# Reading a nanobody interface with an Alteromonadaceae HPt domain-containing protein

Target, an HPt domain-containing protein from Alteromonadaceae (possibly a single domain of it): MVLDKQEALDRLGGNIDLLKMLVTKFVGDYQAIPQDINQFLAAGNTEEALRYVHSIKGAAANLGMHDLMQSAKVCEDNIRANNSLTDSEISELDNAYQAVVSASQQL

Starting nanobody, numbered sequentially rather than by an antibody scheme: QVQLVESGGGLVQAGDSLRLSCAASGRTDITIFLGWFRQAPGKERERVASIWLETGNTDYADSVKGRFTISRDNAKRTLYLQMNTLKPEDTAVYYCAAIEDSYAVYWGQGTQVTVSS

Modelled complex:
């Protein structure tokens, strides 16, 4: 699922205003995924790229964003294995994020 | 992990004041949001007052604006809610919430506030 509203609400005590507030903050915090990842990798900062995708994975899990969580997990695994990501892997992560942005507008 | 314990609830009369406390223990260095929520019988839990720690921005429910004040004491790792001019409709269980930078949410056990007319 792109955004499991009921799962996220259950973790937030059923509070829809809190869910909207957190999703808005998350969307703002991660609006530049390709730029941020490419900046880390170009600088040789593999550990920062790993922390970045790990943070996306954790936040997505807590906010019911399962598709994005899975895309971030793939990126996390590939950075660990290859010390980098392909343009395709970065695009798939950003596409999953953009789907969350679209879903968040109907909260 | 963080643990939250509320205190300061009780039975008061309309017009009275109370101050609620929420003591935090455990890991608090990654907290990005602190808030007070309340739940009256048969109603959903609602946000009463909150603060984003990064900016210091506060927000209040319209029903409590001008009467309630959220504050914190970082040295004591304690969040406060000063509740002035209490009304019977403020009767609820009040919960403290903390949100970490991972968006994990932690709740206290709650403290009962009862305002008699």

Nothing here has been tested at the bench: all structures and effects on binding are computed predictions.

## CDR3 and the neighbouring loops

Problem 1. Evaluate Ser102→Ala in the binder's CDR3: is the predicted binding better, worse or equivalent?

Solution. Worse, by prediction. Position 102 hydrogen-bonds to target Asn62 through its backbone, and alanine keeps that bond. Next door, however, binder Tyr103 loses its hydrogen bond to the backbone of target Phe26, suggesting a shift in the loop. The starting sequence remains the working design.

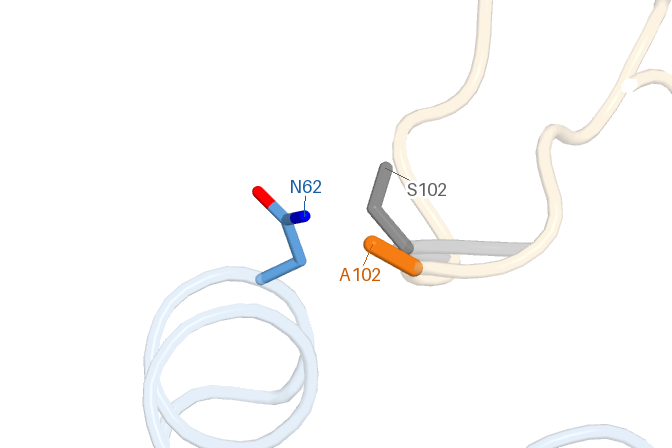
Ser102→Ala beside target Asn62, with the old side chain in gray, the new one in orange and target residues in blue. Throughout, dashed lines are the polar contacts of just the one model drawn; the text follows the consensus of the predictions, so the two can differ.

Problem 2. Does Ser102→Glu make the modelled association less stable?

Solution. No, predicted stability is about the same. Glutamate keeps the backbone bond to target Asn62 and also reaches target Ser55 and Gly58. The added contact brings no clear benefit, so serine stays.

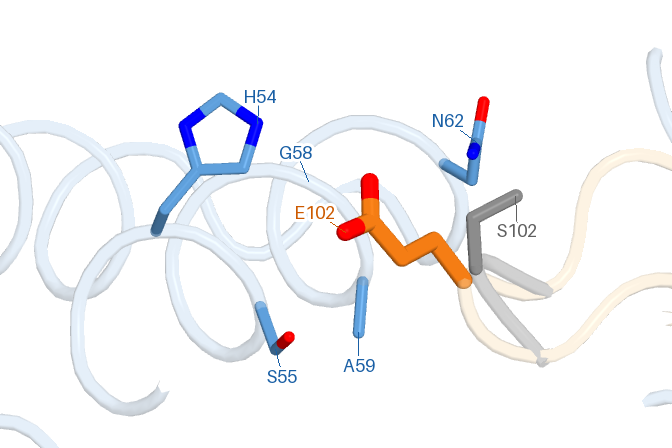
Ser102→Glu with target His54, Ser55, Gly58, Ala59 and Asn62.

Problem 3. True or false: Trp52→Met/Ser102→Leu/Ala104→Thr is expected to cost the binder some binding.

Solution. True, predicted binding is lost. In CDR2, Trp52 rests against target Met21 and Lys25, whereas the slimmer methionine reaches only Met21. Leu102 adds contact with target Ser55, Thr104 hydrogen-bonds to target Asn62, and binder Ile32 settles against Lys25. Meanwhile, the hydrogen bonds from binder Arg45 to target Asn15 and from binder Tyr103 to target Asp29 disappear. No single mutation can be blamed, and none is kept.

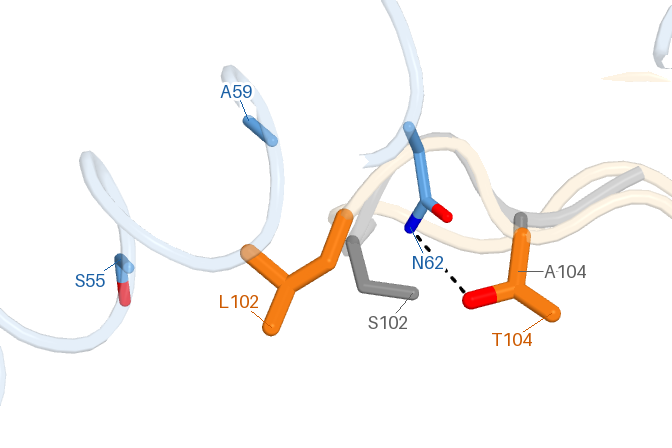
Ser102→Leu and Ala104→Thr with target Ser55, Ala59 and Asn62.

Problem 4. Evaluate Ile32→Val/Tyr103→Phe/Ala104→Gln: a better, worse or equivalent binder in the model?

Solution. Equivalent, as modelled. Phe103 lacks the hydroxyl and gives up tyrosine's hydrogen bonds to target Asp29 and the Phe26 backbone. Its ring still lies among target Leu22, Phe26, Ala59 and Leu63, and also meets Lys25. In CDR1, Val32 loses isoleucine's marginal contact with Lys25, while Gln104, like alanine, only grazes target Asn62. The working design is unchanged, although a neutral total could hide opposing effects.

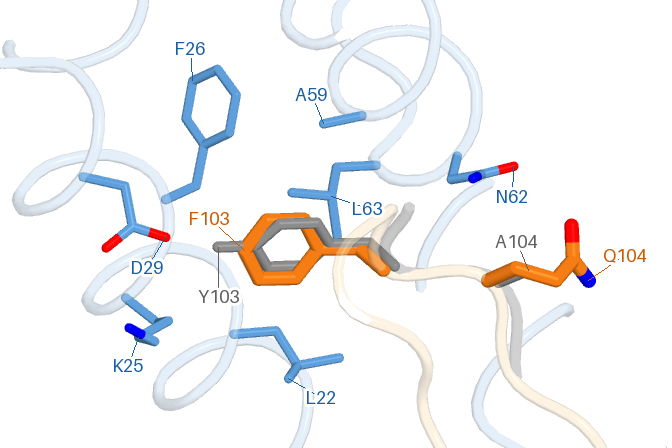
Tyr103→Phe and Ala104→Gln with target Leu22, Lys25, Phe26, Asp29, Ala59, Asn62 and Leu63.

## CDR3 against the target's leucines

Problem 5. Does Ile99→Phe make the predicted association less stable?

Solution. Yes, the modelled association becomes less stable. Ile99 in CDR3 contacts target Leu18 and Leu22, and phenylalanine extends to Leu12 as well. Binder Val105 and Trp107 gain contacts with target Arg11, while framework Phe37 loses target Asn15. The larger ring may push the partners into a poorer fit despite touching more of the target. Isoleucine stays.

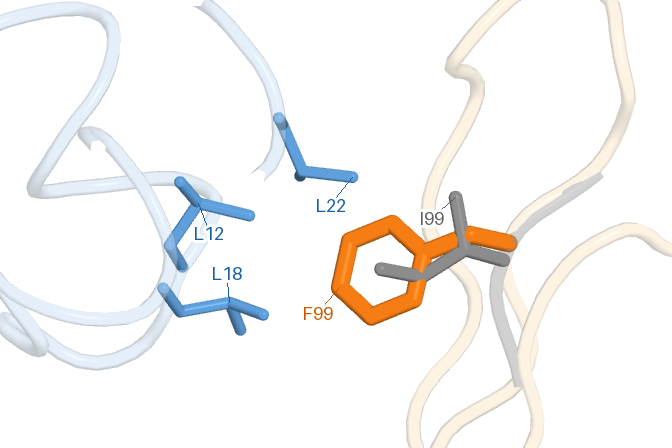
Ile99→Phe with target Leu12, Leu18 and Leu22.

Problem 6. True or false: Ile99→Val would cost the binder some of its predicted binding.

Solution. False; it is predicted to gain binding. Valine, one carbon smaller, keeps target Leu22 and lets go of Leu18. Elsewhere, framework Arg47 forms a salt bridge with target Asp17. A compact hydrophobic side chain may let the surrounding surfaces settle together more comfortably. This variant becomes the working design.

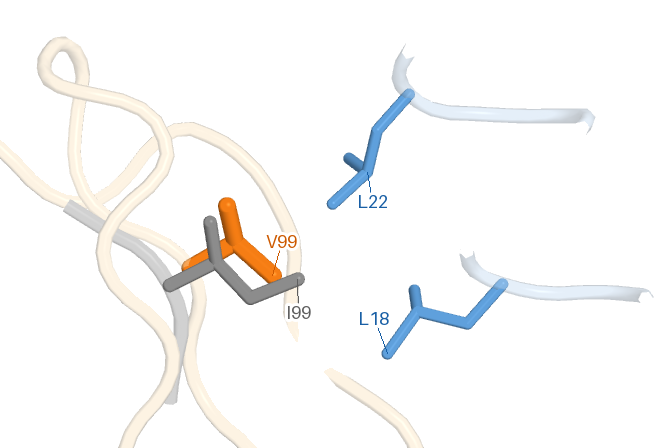
Ile99→Val with target Leu18 and Leu22.

Problem 7. Evaluate Val99→Leu/Tyr103→Phe/Val105→Ile: is the expected binding better, worse or equivalent?

Solution. The prediction is equivalent binding. Leu99 contacts target Leu22 just as valine does, and Phe103 keeps the ring contacts without tyrosine's hydrogen bonds. Ile105 holds target Leu12 but, although larger than valine, loses Leu18. Framework Trp107 also loses target Gly13. These mutations are not carried forward.

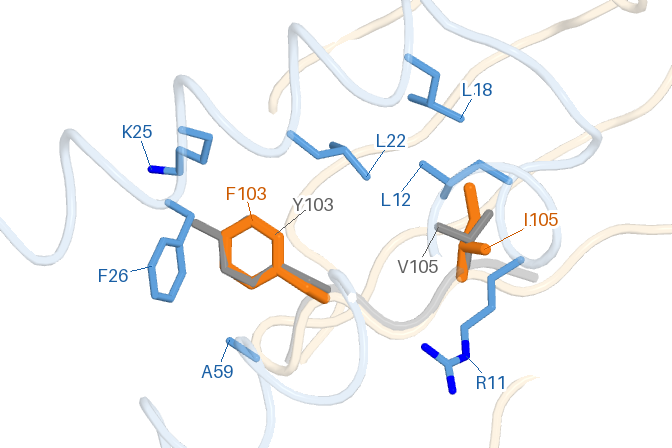
Tyr103→Phe and Val105→Ile with target Arg11, Leu12, Leu18, Leu22, Lys25, Phe26 and Ala59.

Problem 8. Does Tyr103→Phe alone make the modelled association less stable?

Solution. No, the association is predicted to become more stable. The ring keeps target Leu22, Lys25, Phe26, Ala59 and Leu63, while the hydrogen bonds to Asp29 and the Phe26 backbone vanish. In this largely hydrophobic pocket, those bonds may not repay the cost of stripping water from a hydroxyl. The result also suggests that the other mutations in variant 7 together offset this benefit. Phe103 joins Val99 in the working design.

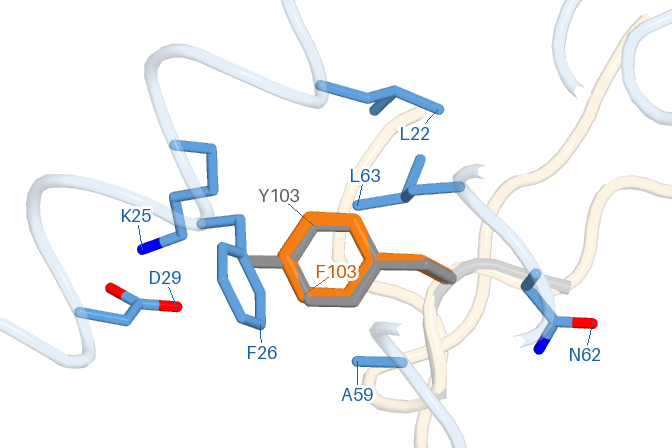
Tyr103→Phe with target Leu22, Lys25, Phe26, Asp29, Ala59, Asn62 and Leu63.

## Positions 102 to 104 and the CDR1 and CDR2 contacts

Problem 9. True or false: Ser102→Thr/Phe103→Trp/Ala104→Gly is predicted to cost the binder some binding.

Solution. True, and the predicted loss is large. Trp103 keeps most of phenylalanine's neighbours but loses target Leu63. Thr102 adds a backbone-to-backbone hydrogen bond with target Ala59, binder Trp52 gains target Leu22, and Gly104 remains at the fringe of target Asn62. The bulkier ring may sit poorly, or glycine may loosen the loop; this variant cannot separate the two. It is set aside.

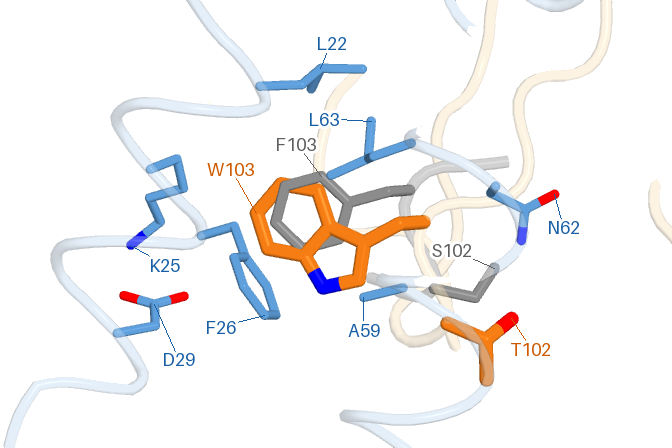
Phe103→Trp and Ser102→Thr with target Leu22, Lys25, Phe26, Asp29, Ala59, Asn62 and Leu63.

Problem 10. Evaluate Ser102→Phe: does the model give a better, worse or equivalent binder?

Solution. A worse binder is predicted. The backbone bond to target Asn62 persists, and the ring adds contact with target Ser55. A small polar residue offers an aromatic ring little, but the contacts do not really explain the loss. Serine stays.

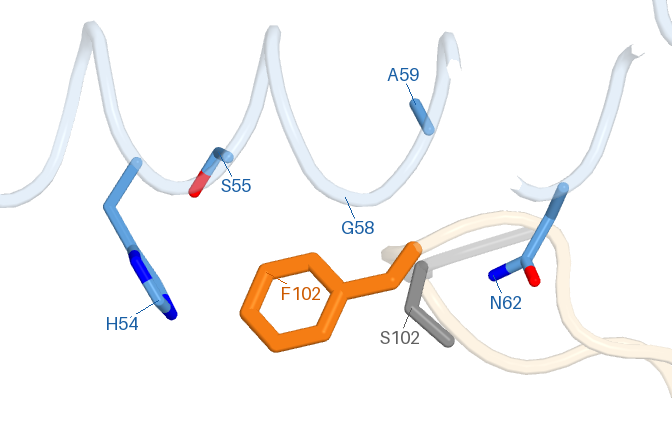
Ser102→Phe with target His54, Ser55, Gly58, Ala59 and Asn62.

Problem 11. Does Phe33→His/Glu54→His/Phe103→Ile make the computed association less stable?

Solution. Yes, the predicted association is far less stable, and the binder cannot be placed reliably enough to read new contacts. In the working design, CDR1 Phe33 covers target Leu18 and Met21, CDR2 Glu54 forms a salt bridge with target Lys25, and Phe103 fills its pocket. The mutations make the first more polar, remove the negative charge of the second and take the ring from the third. Any could contribute, and none is kept.

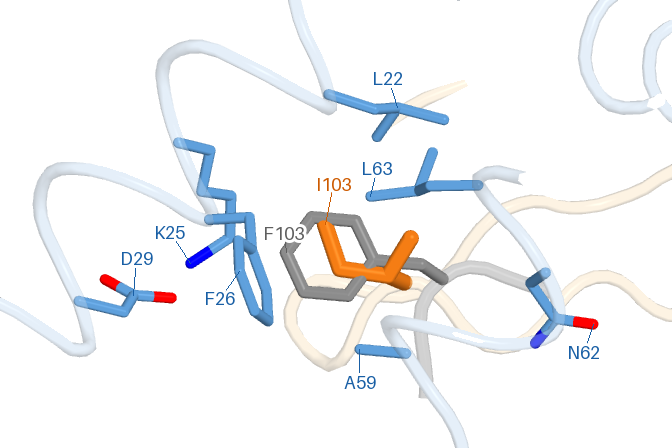
Phe103→Ile with target Leu22, Lys25, Phe26, Asp29, Ala59, Asn62 and Leu63.

## The hydrophobic face and its rim

Problem 12. True or false: Val99→Leu on its own would cost the binder some predicted binding.

Solution. True, the model shows a loss. Both side chains contact target Leu22, so the contacts do not explain the difference. Leucine is longer and branches farther from the backbone, which may suit this space less well. That would fit its apparent part in masking the benefit of Phe103 in variant 7. Valine stays.

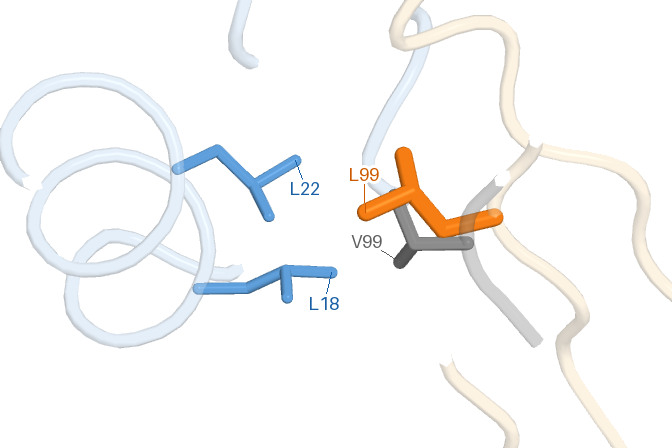
Val99→Leu with target Leu18 and Leu22.

Problem 13. Evaluate Phe33→Tyr/Ser102→Thr/Ala104→Thr: better, worse or equivalent in predicted binding?

Solution. Predicted binding is worse. Tyr33 keeps target Leu18 and Met21, Thr102 keeps the backbone bond to target Asn62, and Thr104 adds its own hydrogen bond to Asn62. A hydroxyl beside the nonpolar Leu18 and Met21 could be costly, but nothing isolates that effect. As in variant 3, the extra bond from Thr104 does not rescue the combination, which is dropped.

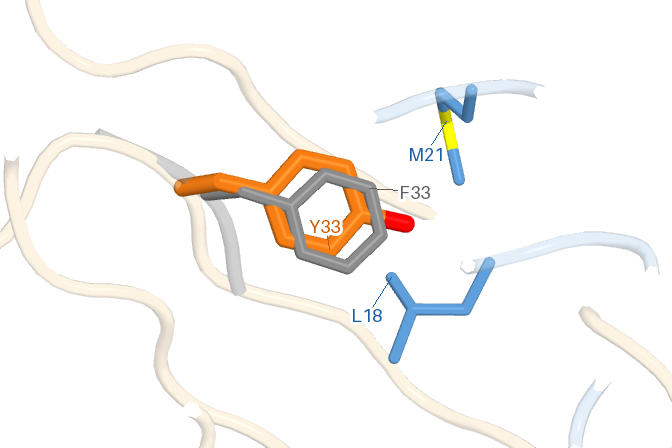
Phe33→Tyr with target Leu18 and Met21.

Problem 14. Does Val99→Trp/Phe103→Trp/Val105→Ile make the modelled association less stable?

Solution. Yes, it is predicted to be much less stable, and the model finds no trustworthy arrangement of the complex. In the working design, Val99 and Phe103 both contact target Leu22, while Val105 contacts target Leu12. Enlarging all of them at once plausibly overcrowds this face, though no new contacts are available to confirm it. The working design stands.

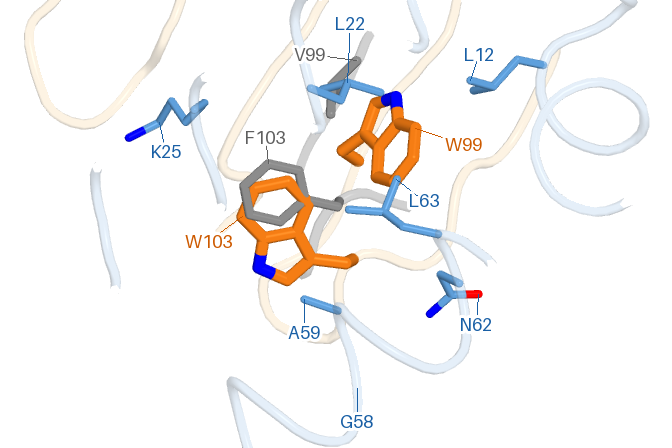
Phe103→Trp and Val99→Trp with target Leu12, Leu22, Lys25, Gly58, Ala59, Asn62 and Leu63.

Problem 15. True or false: Ser102→Ile is expected to cost the binder some binding.

Solution. False; predicted binding is retained at about the same level. Isoleucine preserves the backbone bond to target Asn62 and adds no contact. Serine's hydroxyl therefore seems dispensable, and neither size nor polarity alone explains why alanine and phenylalanine fare worse. With no clear gain, serine stays.

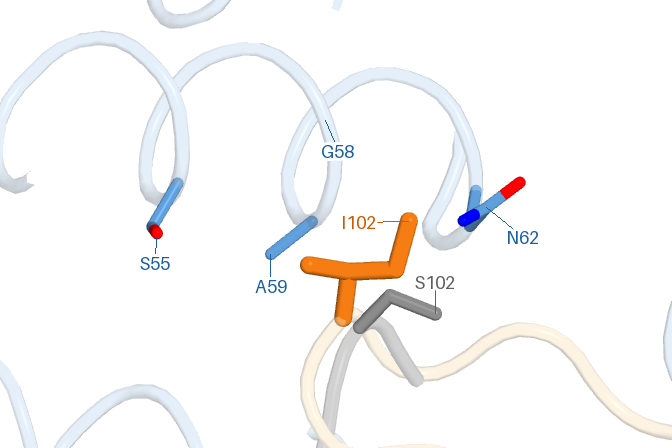
Ser102→Ile with target Ser55, Gly58, Ala59 and Asn62.

Problem 16. Evaluate Val99→Gln: is the modelled binder better, worse or equivalent?

Solution. Far worse, by prediction. Glutamine still contacts target Leu22, and binder Ile32 gains contact with target Lys25. The likely difficulty is chemical: a polar amide now lies against a leucine, with no hydrogen bond to the target to make up for lost water. Valine is kept.

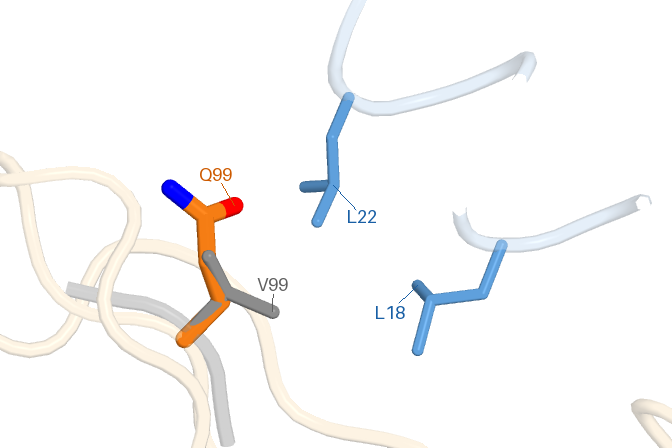
Val99→Gln with target Leu18 and Leu22.

Problem 17. Does Ser102→Glu, now alongside Val99 and Phe103, make the predicted association less stable?

Solution. No, modelled stability is about the same. As in variant 2, glutamate adds target Ser55 and Gly58 to the backbone bond with Asn62. A charge is tolerated here in both backgrounds, perhaps because it can stay in contact with water. The working design keeps serine.

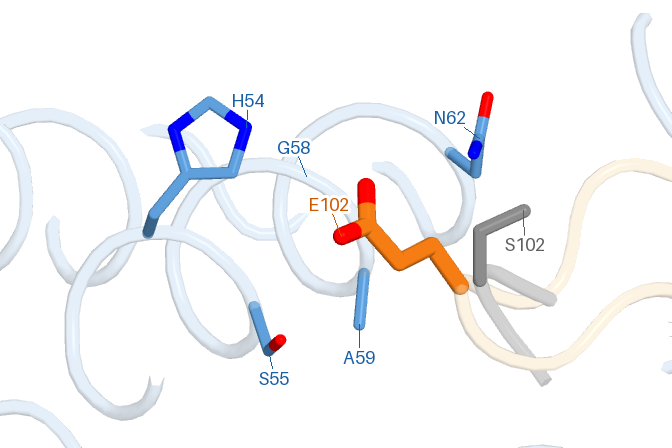
Ser102→Glu with target His54, Ser55, Gly58, Ala59 and Asn62.

Problem 18. True or false: Phe103→Val would cost the binder some of its computed binding.

Solution. True, much of the predicted binding is lost. Valine still touches target Leu22, Ala59 and Leu63 but cannot reach Lys25 or Phe26. Farther away, framework Phe37 loses target Asn15 and framework Trp107 loses target Leu12. This single mutation suggests that the ring both fills the pocket and helps seat the whole binder. Phenylalanine stays.

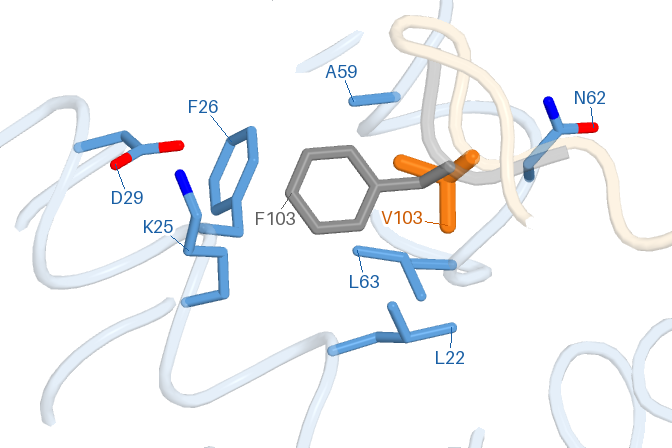
Phe103→Val with target Leu22, Lys25, Phe26, Asp29, Ala59, Asn62 and Leu63.

Problem 19. Evaluate Thr31→Ile/Glu100→Val/Val105→Ala: is the predicted binding better, worse or equivalent?

Solution. Better, by prediction. Position 31 in CDR1 and position 100 in CDR3 have no lasting contact with the target before or after, and Ala105 keeps valine's contact with target Leu12. The contacts thus leave the gain unexplained. A smaller residue at 105 might ease the fit, or the other mutations might alter loop shape or charge, but none can be credited alone. All three enter the working design.

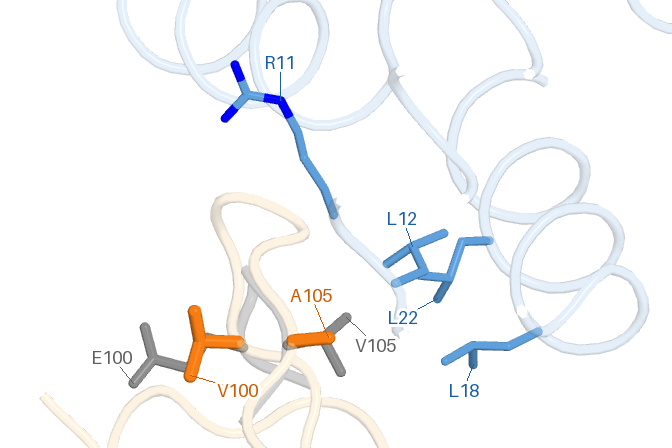
Val105→Ala and Glu100→Val with target Arg11, Leu12, Leu18 and Leu22.

## The whole interface

Variant 19 is the best design overall. It carries Thr31→Ile/Ile99→Val/Glu100→Val/Tyr103→Phe/Val105→Ala and is predicted to bind far better than the starting nanobody, with a confidently modelled interface.

Its sequence: QVQLVESGGGLVQAGDSLRLSCAASGRTDIIIFLGWFRQAPGKERERVASIWLETGNTDYADSVKGRFTISRDNAKRTLYLQMNTLKPEDTAVYYCAAVVDSFAAYWGQGTQVTVSS

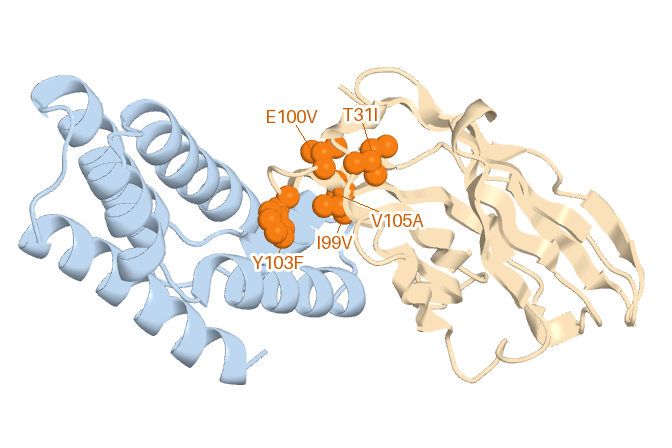
The whole final complex, with the target in pale blue, the binder in pale orange and the side chains that differ from the start as orange spheres.

## What this target wants from a binder

The predictions favor a close hydrophobic fit to the target's helical face, led by two CDR3 positions. Binder position 103 does best with phenylalanine, set among target Leu22, Lys25, Phe26, Ala59 and Leu63. Tyrosine is less favorable despite its hydrogen bonds, valine is far poorer, and tryptophan and isoleucine appear only in combinations that fare badly. Position 99 does best with a small, nonpolar valine against target Leu22. Larger side chains there are disfavored, and polar glutamine strongly so.

Around these, the best model keeps binder Phe33 on target Leu18 and Met21, binder Trp52 on target Met21, Leu22 and Lys25, and binder Glu54 paired with Lys25. These residues change only in combinations, so their individual importance is uncertain. The framework contributes too: Phe37 meets target Asn15 and Leu18, the Arg45 backbone bonds to Asn15, Arg47 lies against Met21, and Trp107 covers Leu12, Gly13 and Leu18.

Binder position 102 holds target Asn62 through its backbone and accepts serine, glutamate or isoleucine, while alanine and phenylalanine are disfavored. Alanine suffices at 105 against target Leu12, at least alongside Ile31 and Val100. Overall, the predictions favor keeping the ring at 103, avoiding extra bulk or polarity at 99, and judging a side chain by its fit, since added contacts and hydrogen bonds often bring no modelled gain.